# Reading a nanobody interface on an XRE family regulator

The surface this nanobody covers has two parts: a group of helices, where hydrophobic side chains lie among arginines, and a strand near the C-terminus whose backbone is open to hydrogen bonding. Both belong to an XRE family transcriptional regulator from Pseudomonadota. Every structure and binding outcome here is a prediction, with no experimental measurement behind it.

Target sequence: MNLPPDQPPPAKLKLTPEERRARQADRLTTIRLRMAIGHELNARSITTPAAIGEALGMPAAEATSLLTRRQWREGDVARLKAAAARLGLQVPPMAGVEVHLRPD

Starting nanobody: QVQLVESGGGLVQPGGSLRLSCAASGFTMSDHFMTWVRQAPGKGPEWIAVIIDEDLSLRTDSTKGRFTISRDNAKNTLYLQMTSLKPEDTALYYCAKSEFFFLYDEYRGPGTQVTVSS

Predicted complex (target, then binder):
Amino acid sequence: MNLPPDQPPPAKLKLTPEERRARQADRLTTIRLRMAIGHELNARSITTPAAIGEALGMPAAEATSLLTRRQWREGDVARLKAAAARLGLQVPPMAGVEVHLRPD
Amino acid sequence: QVQLVESGGGLVQPGGSLRLSCAASGFTMSDHFMTWVRQAPGKGPEWIAVIIDEDLSLRTDSTKGRFTISRDNAKNTLYLQMTSLKPEDTALYYCAKSEFFFLYDEYRGPGTQVTVSS
């Protein structure tokens, strides 16, 4: 039952330029989603880990990790979209914000 | 014990430049979102910029690209490079350690005053 769902993947030697660009696009999408979700939770005064977990339909630790994770992780865009949908959000553009990505 | 101490503010003429510093102790800065916020007299706080990680940062477009956030992890120090300063940039500038963008004020420093006088 618990095998092998968390088996670590084989070590990657190096990301291709296309893979790196795709991961950065996902990171930007997750930032947009996290900002939208965070603004909505704050507007509803849902600011404790327990309340956030209840609002997103997941354990408090999982919700906190999802909203604050800084590293790219496969599947985060889908998880964040599901969380936004649970709150009734449409994902808005990042108006008034400039994004700065460091070159590799 | 978490501590944030800003420095580098002062009086500057319009068009001038300043580099603000925020020295952190009691935590590893690279493990957190680090933010610059300013507050002008009689106004609410305005976020300026946030570092997400080593290769990604966000900044408000209201400063027209004149301010750049950066970090030196070896020194546990956050920076704000300010150029082409204008009188409307006059404010108390402070850094903050945050878990979420909307909870940026959980830990903040006392701030450093920037005054741009024509």

Residues are numbered sequentially along each chain, not by an antibody scheme. Target residues are always marked as such, and all others belong to the binder.

At the start, CDR2 and the adjoining framework run along the target strand, with Asp55, Ser57, Arg59 and Asp61 pairing backbone to backbone with target Arg102, His100, Glu98 and Gly96. Asp53 and Asp55 form salt bridges with target Arg27, while Ile52, Leu58 and Phe101 gather around target Ile31. Each variant is made from, and compared with, the parent sequence, meaning the best design so far.

## CDR3 and CDR2 against the helices

With Phe102His, predicted binding is essentially unaffected. In CDR3, Phe102 only grazes target Gly38, His39 and Asn42. The histidine version makes a backbone hydrogen bond to target Asn42, while Asp31 loses its own to target Arg70. The gain and loss may offset each other, and the parent keeps phenylalanine.

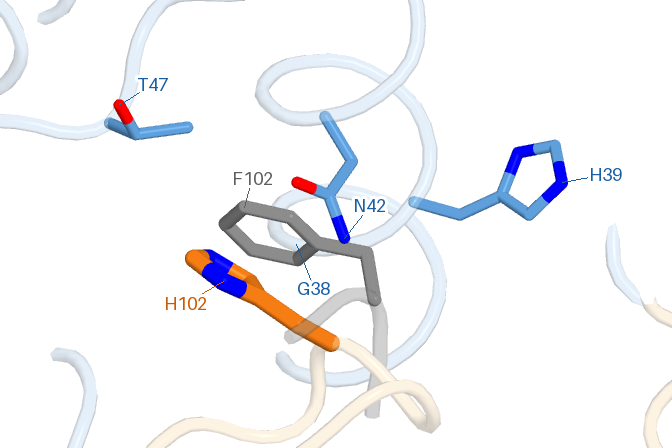
Phe102His is shown near target Gly38, His39 and Asn42, with the old side chain gray, the new one orange and the target residues blue. Each close-up shows one of several predicted models, with close polar atoms joined by dashes; the discussion ignores those that don't recur across predictions.

With Leu56Gly, Phe101Ile and Phe102Ser together, the nanobody is expected to bind worse. In the parent, Leu56 of CDR2 rests on target Arg27 and Leu101, and Phe101 of CDR3 covers target Ile31 and Met35. The variant cannot be placed reliably on the target, so its contacts are unknown. Lost hydrophobic surface is a reasonable explanation, but no single edit can be blamed, and none is kept.

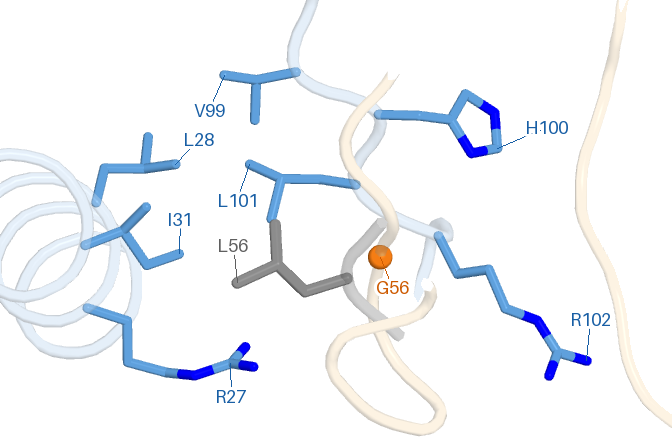
Leu56Gly is laid onto the parent's pose, near target Arg27, Ile31 and Leu101.

With Phe101Trp in place, modelled binding is about the same as for the parent sequence. The larger ring leaves target Ile31 and Met35 for target Gly38, Ile52 and Leu67, and neighbouring Phe100 loses its hold on target Leu67. This looks like one hydrophobic patch traded for another, and the edit is set aside.

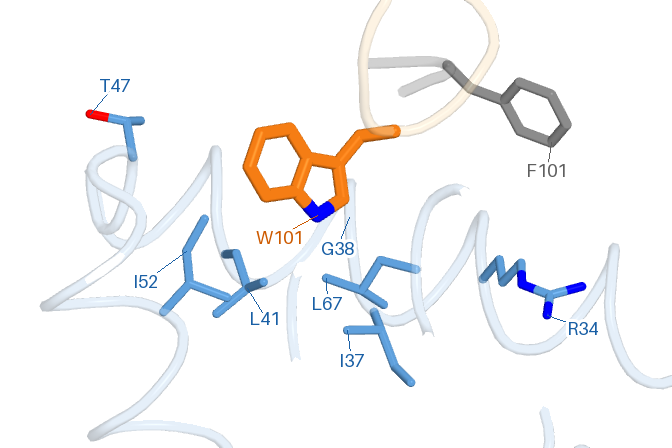
Phe101Trp is shown with target Arg34, Gly38, Ile52 and Leu67.

The variant carrying Asp53Gln, Glu54Trp and Leu58Tyr has diminished binding in the prediction. These CDR2 edits remove the charge that pairs with target Arg27, put a bulky ring where Glu54 only brushes target Arg102, and enlarge a leucine seated among target Ile31, Val97 and Val99. No dependable pose emerges. Either lost charge pairing or crowding could be responsible, and the parent stands.

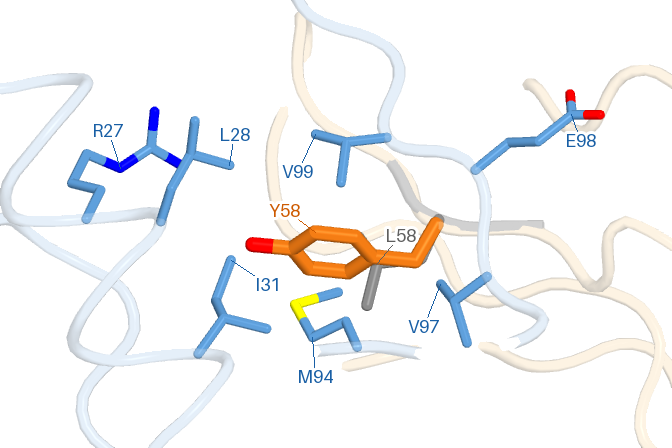
Leu58Tyr is laid onto the parent's pose, among target Ile31, Val97 and Val99.

Phe102Asn, placed in the parent sequence, leaves predicted binding about where it was. The small amide makes no lasting target contact, and elsewhere Ser30 gains a backbone hydrogen bond to target Arg70. The ring's glancing contact with the helix apparently brings little net benefit. The edit is not carried forward.

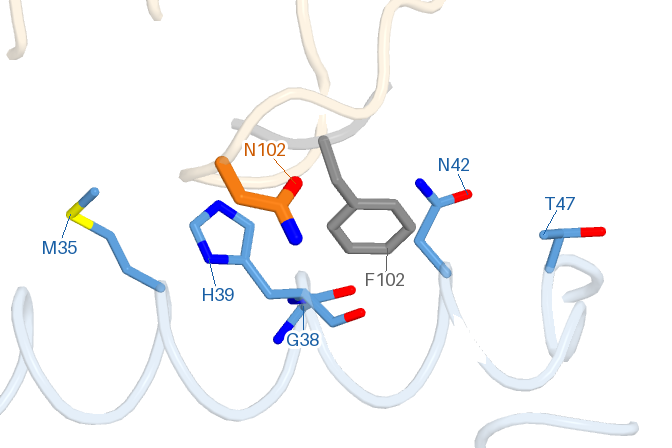
Phe102Asn is shown beside target Gly38, His39 and Asn42.

## Around target Ile31 and Thr47

The model estimates that Ile52Val does not appreciably change binding. Valine is one carbon smaller than isoleucine but likewise branched and hydrophobic, and from this CDR2 position it still reaches target Ile31. The preserved contact probably explains the even result, and the parent retains isoleucine.

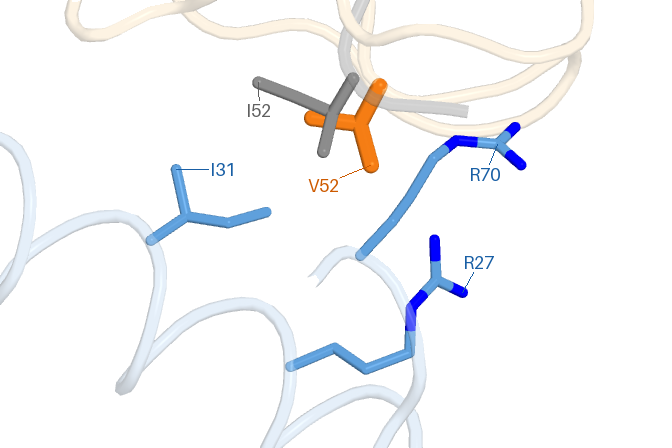
The binder's Ile52Val is shown with target Arg27, Ile31 and Arg70.

As for Leu103Ser, computed binding is largely unaffected. This CDR3 leucine only skims target Thr47, and serine has no steady partner, while Phe100 slips off target Leu67. In this parent, position 103 seems too peripheral for its hydrophobicity to matter much. Leucine stays.

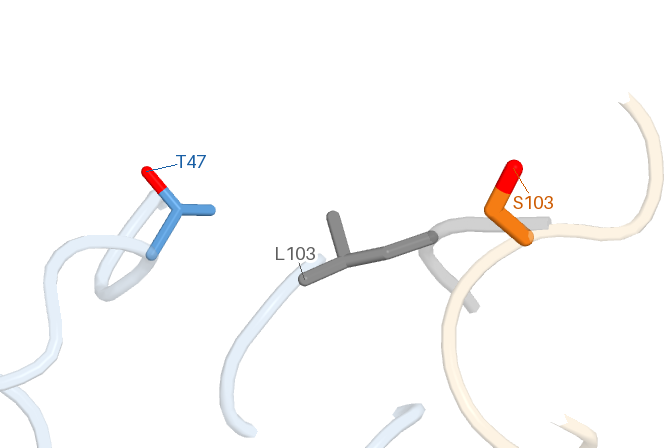
Leu103Ser is shown next to target Thr47.

With Ile52Tyr, the nanobody is expected to bind about as well as before. Tyrosine lies against target Ile31, as isoleucine does, and Ser30 picks up a backbone hydrogen bond to target Arg70. The site appears to have room for a ring without rewarding it, so the parent is unchanged.

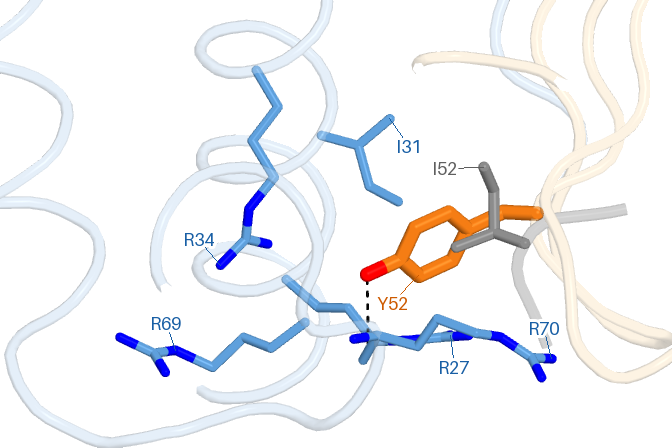
The binder's Ile52Tyr is shown among target Arg27, Ile31, Arg34 and Arg70.

## The CDR loops, from target Arg70 to the strand

With Phe33Tyr, Ser57Thr and Phe101Leu in place, predicted binding is stronger than for the parent sequence. Tyr33 in CDR1 still leans on target Arg70, and Thr57 keeps the backbone pairing with target His100. Leu101 holds target Ile31 and Met35 and also reaches target Arg34. Meanwhile, Asp55 settles against target Arg102 and is no longer near the like charge of target Asp104.

Leucine may fit the helix better than a flat ring, and threonine generally favors strand conformations, but the credit cannot be divided. All three edits enter the parent sequence.

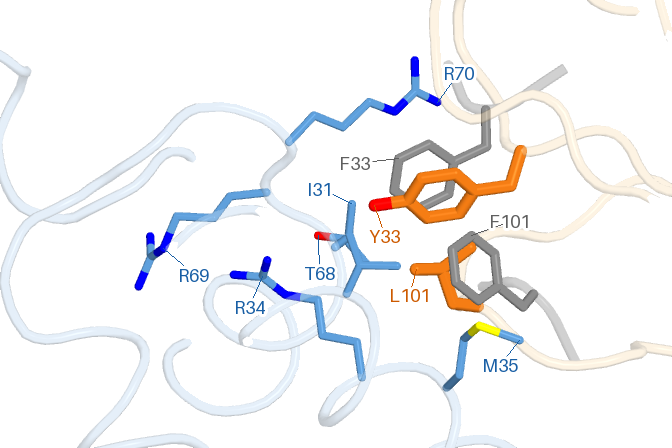
Phe101Leu and Phe33Tyr are shown with target Ile31, Arg34, Met35 and Arg70.

In the Ser30Tyr variant, modelled binding is preserved. This CDR1 position hydrogen bonds to target Arg70 through its backbone both before and after, which may be why the side chain matters so little. Asp55 loses its packing against target Arg102 at no evident cost. Serine is retained.

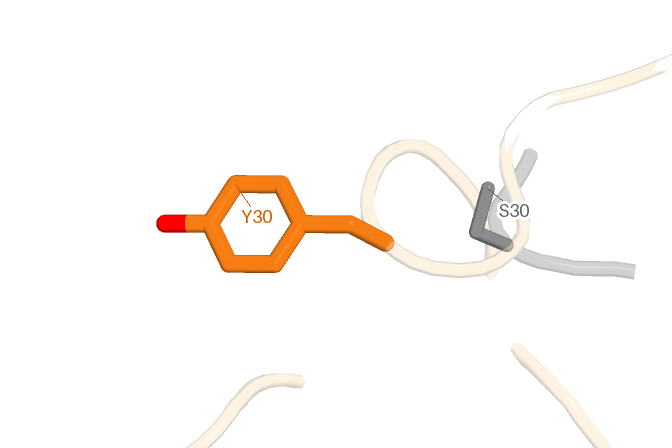
Ser30Tyr is shown with no target residue close enough to draw.

The combination of Ile52Tyr, Asp53Gly and Leu101Asn shifts predicted binding far in the unfavorable direction. It removes the Asp53 salt bridge to target Arg27 and puts a polar amide where leucine covers target Ile31, Arg34 and Met35. The model finds no convincing arrangement of the complex. Because Ile52Tyr alone is tolerated in the earlier parent, suspicion falls on the other two edits, though neither is isolated. The set is discarded.

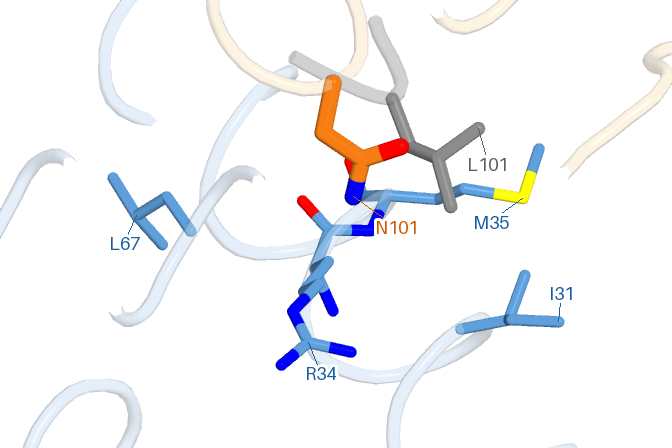
The binder's Leu101Asn is shown facing target Ile31, Arg34, Met35 and Leu67.

The model estimates that Leu58Asp diminishes binding. Leu58 sits where helix meets strand, against target Ile31, Val97 and Val99, and the aspartate variant has no reliable pose. Burying a carboxylate among such side chains would strip away its water without supplying a partner. This single edit suggests that the position needs a nonpolar residue, and leucine stays.

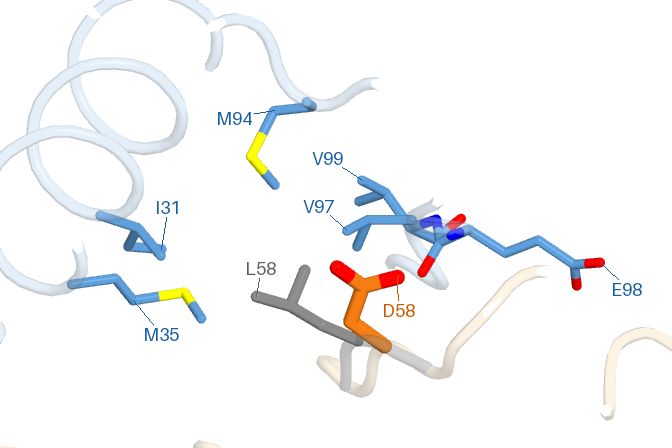
Leu58Asp is laid onto the parent's pose, near target Ile31, Met35, Val97 and Val99.

## Along the helix from target Asn42 to Arg27

With Phe102Pro, predicted binding suffers. In the current parent, Phe102 rests on target His39. Proline touches target Asn42 instead, and Glu99 gains contact with target Thr68. These contacts do not explain the decline, but proline restricts the backbone and may force CDR3 into a less suitable shape. The edit is dropped.

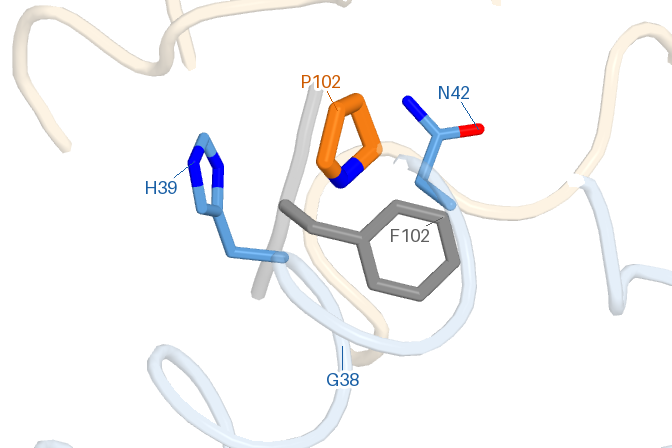
Phe102Pro is shown alongside target Gly38, His39 and Asn42.

Carrying Leu56Asp, the nanobody is expected to bind worse. Leu56 here nestles among target Arg27, Leu28, Ile31 and Leu101, whereas the variant cannot be positioned with confidence. A nearby arginine might seem to invite an acid, but the surroundings are mostly hydrocarbon and probably suit leucine better. The parent keeps it.

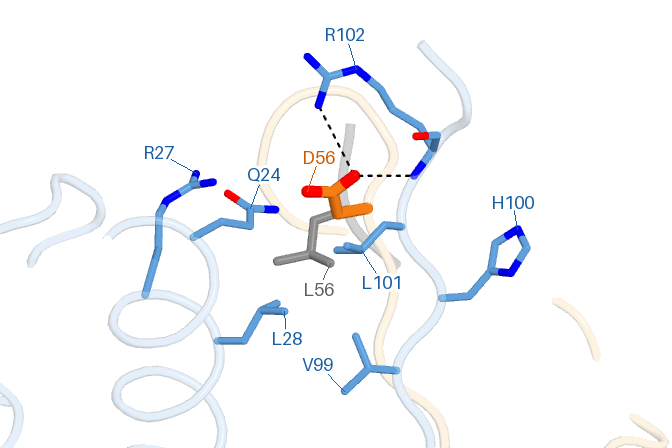
Leu56Asp is shown with target Arg27, Leu28 and Leu101.

## CDR1 and its neighbours near target Arg70

With Ser30Arg in place, computed binding is about the same as for the parent sequence. As with tyrosine here, the backbone hydrogen bond to target Arg70 persists and Asp55 stops packing against target Arg102. Tolerance of both a ring and a charge suggests a side chain that faces solvent. The edit is not adopted.

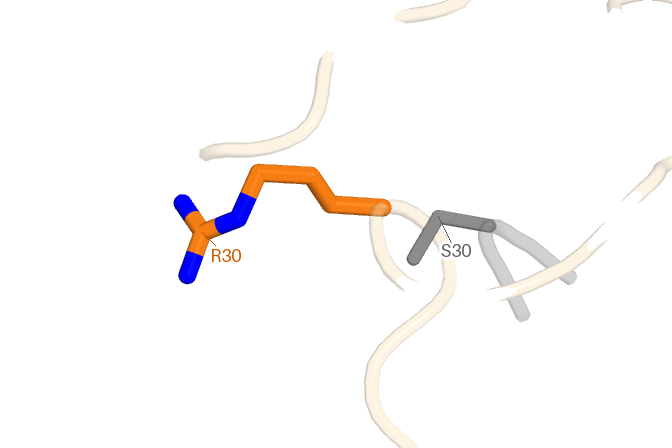
Ser30Arg is shown alone, as no target residue lies near enough to draw.

For the variant with His32Tyr, Glu54Ile and Leu101Asn, predicted binding is diminished. In the parent, His32 only brushes target Arg70 and Glu54 has no steady contact, while Leu101 lies on target Ile31, Arg34 and Met35. The variant yields no trustworthy pose. Leu101Asn, shared with an earlier weakened variant, is the likeliest cause, though it is not tested alone. The parent stands.

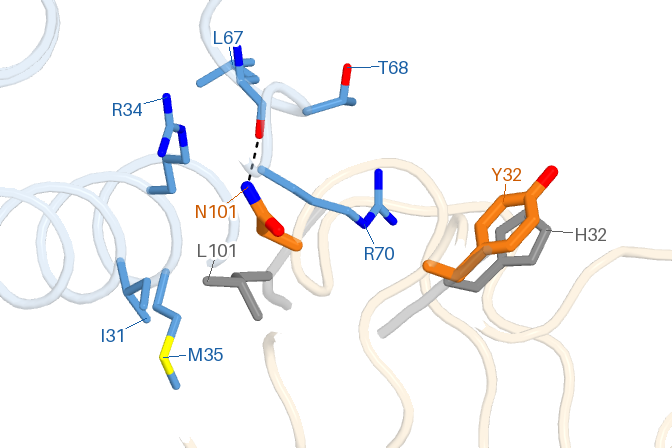
The binder's Leu101Asn and His32Tyr are shown with target Ile31, Arg34, Met35 and Arg70.

Ile52Val, placed in the current parent sequence, shifts predicted binding favorably. Valine keeps the contact with target Ile31 and adds packing and a backbone hydrogen bond to target Arg70. Tyr33 also reaches target Ile31, although Phe100 loses touch with target Ile52.

The same edit is neutral in the starting design, so its value appears to depend on the edits adopted since. Perhaps the smaller side chain lets Tyr33 settle closer. Val52 is carried forward.

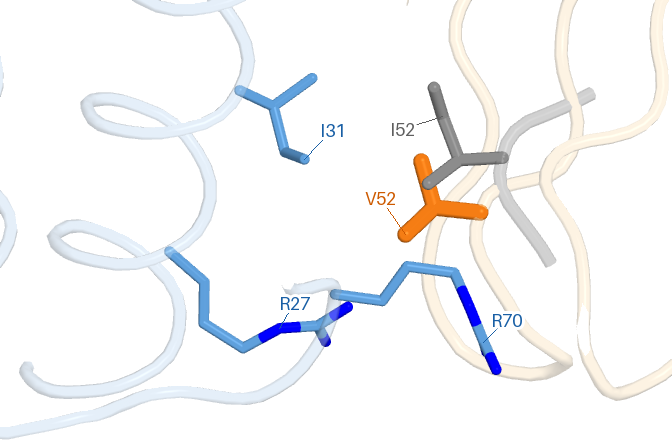
The binder's Ile52Val is shown near target Arg27, Ile31 and Arg70.

## The rim of the helical face

The model estimates that Phe102Gly boosts binding. In this parent the ring lies on target Met35 and His39, while glycine only skims that stretch of helix. Framework Trp47 now meets target His39, and Asp55 gains packing on target Leu101 and a salt bridge to target Arg27. In exchange, Asp31 loses its backbone hydrogen bond to target Arg70, and Tyr33 loses contact with target Ile31 and its hydrogen bond to the backbone of target Arg69.

Histidine and asparagine are neutral here in an earlier parent and proline is unfavorable, so the benefit may come from glycine's backbone freedom or from clearing the side chain away entirely. Gly102 joins the parent sequence.

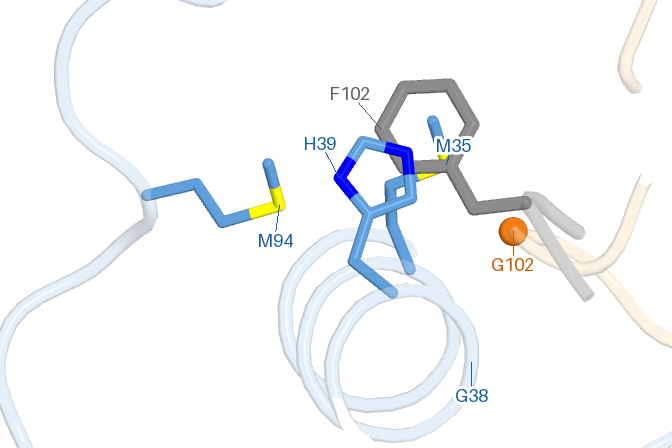
Phe102Gly is shown with target Met35, Gly38, His39 and Met94.

With His32Tyr alone, predicted binding improves. Histidine only grazes target Arg70 and tyrosine makes no steady target contact, so local contacts do not explain the gain. The new ones appear in CDR3, where Asp105 forms a backbone hydrogen bond to target Asn42 and Glu106 meets target Thr47. Tyrosine may act indirectly by repositioning that loop. The edit is kept, showing that one member of an unfavorable combination can help in another setting.

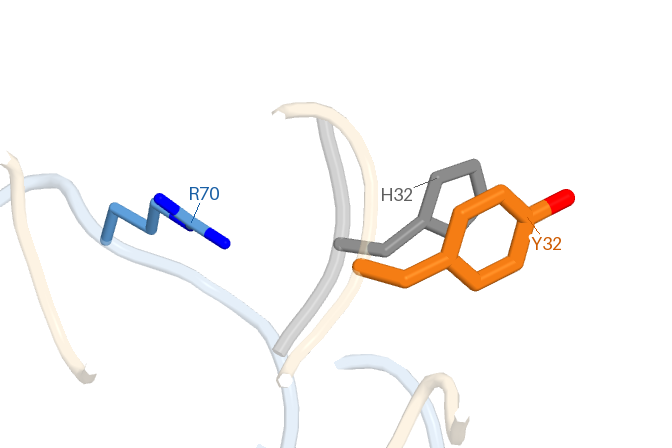
His32Tyr is shown with target Arg70.

## The whole interface

The best design overall carries His32Tyr, Phe33Tyr, Ile52Val, Ser57Thr, Phe101Leu and Phe102Gly. It is predicted to bind far better than the starting nanobody, and its interface is modelled with confidence.

Final sequence: QVQLVESGGGLVQPGGSLRLSCAASGFTMSDYYMTWVRQAPGKGPEWIAVIVDEDLTLRTDSTKGRFTISRDNAKNTLYLQMTSLKPEDTALYYCAKSEFLGLYDEYRGPGTQVTVSS

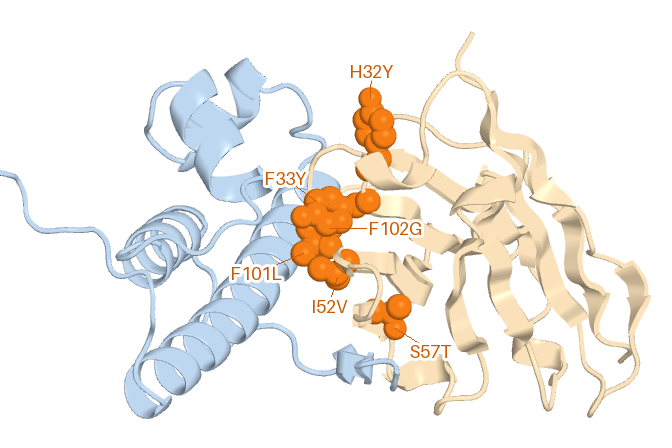
The final complex is shown with the target pale blue, the binder pale orange and the side chains that differ from the start as orange spheres.

The predictions favor a binder that pairs its backbone with the target strand through positions 55, 57, 59 and 61. Complementary charges flank this pairing, with Asp53 facing target Arg27 and Arg59 facing target Glu98. Between them, leucines at 56 and 58 bridge the strand and the helix bearing target Ile31 and Met35.

On the helices, the favored side chains are hydrophobic. Trp47, Val50, Val52 and Leu101 cover the patch around target Ile31 and Met35, while Phe100 lies on target Ile52, Thr64, Leu67 and Thr68. Leu103, peripheral at the start, joins Tyr104, Asp105 and Glu106 around target Asn42 and Thr47. Glycine at 102 and tyrosine at 32 seem to help indirectly, and position 30 accepts varied side chains.

The predictions argue against aspartate at 56 or 58 and proline at 102. Less certainly, because the evidence comes from combined edits, they also discourage a polar residue at 101 and removal of the acid at 53.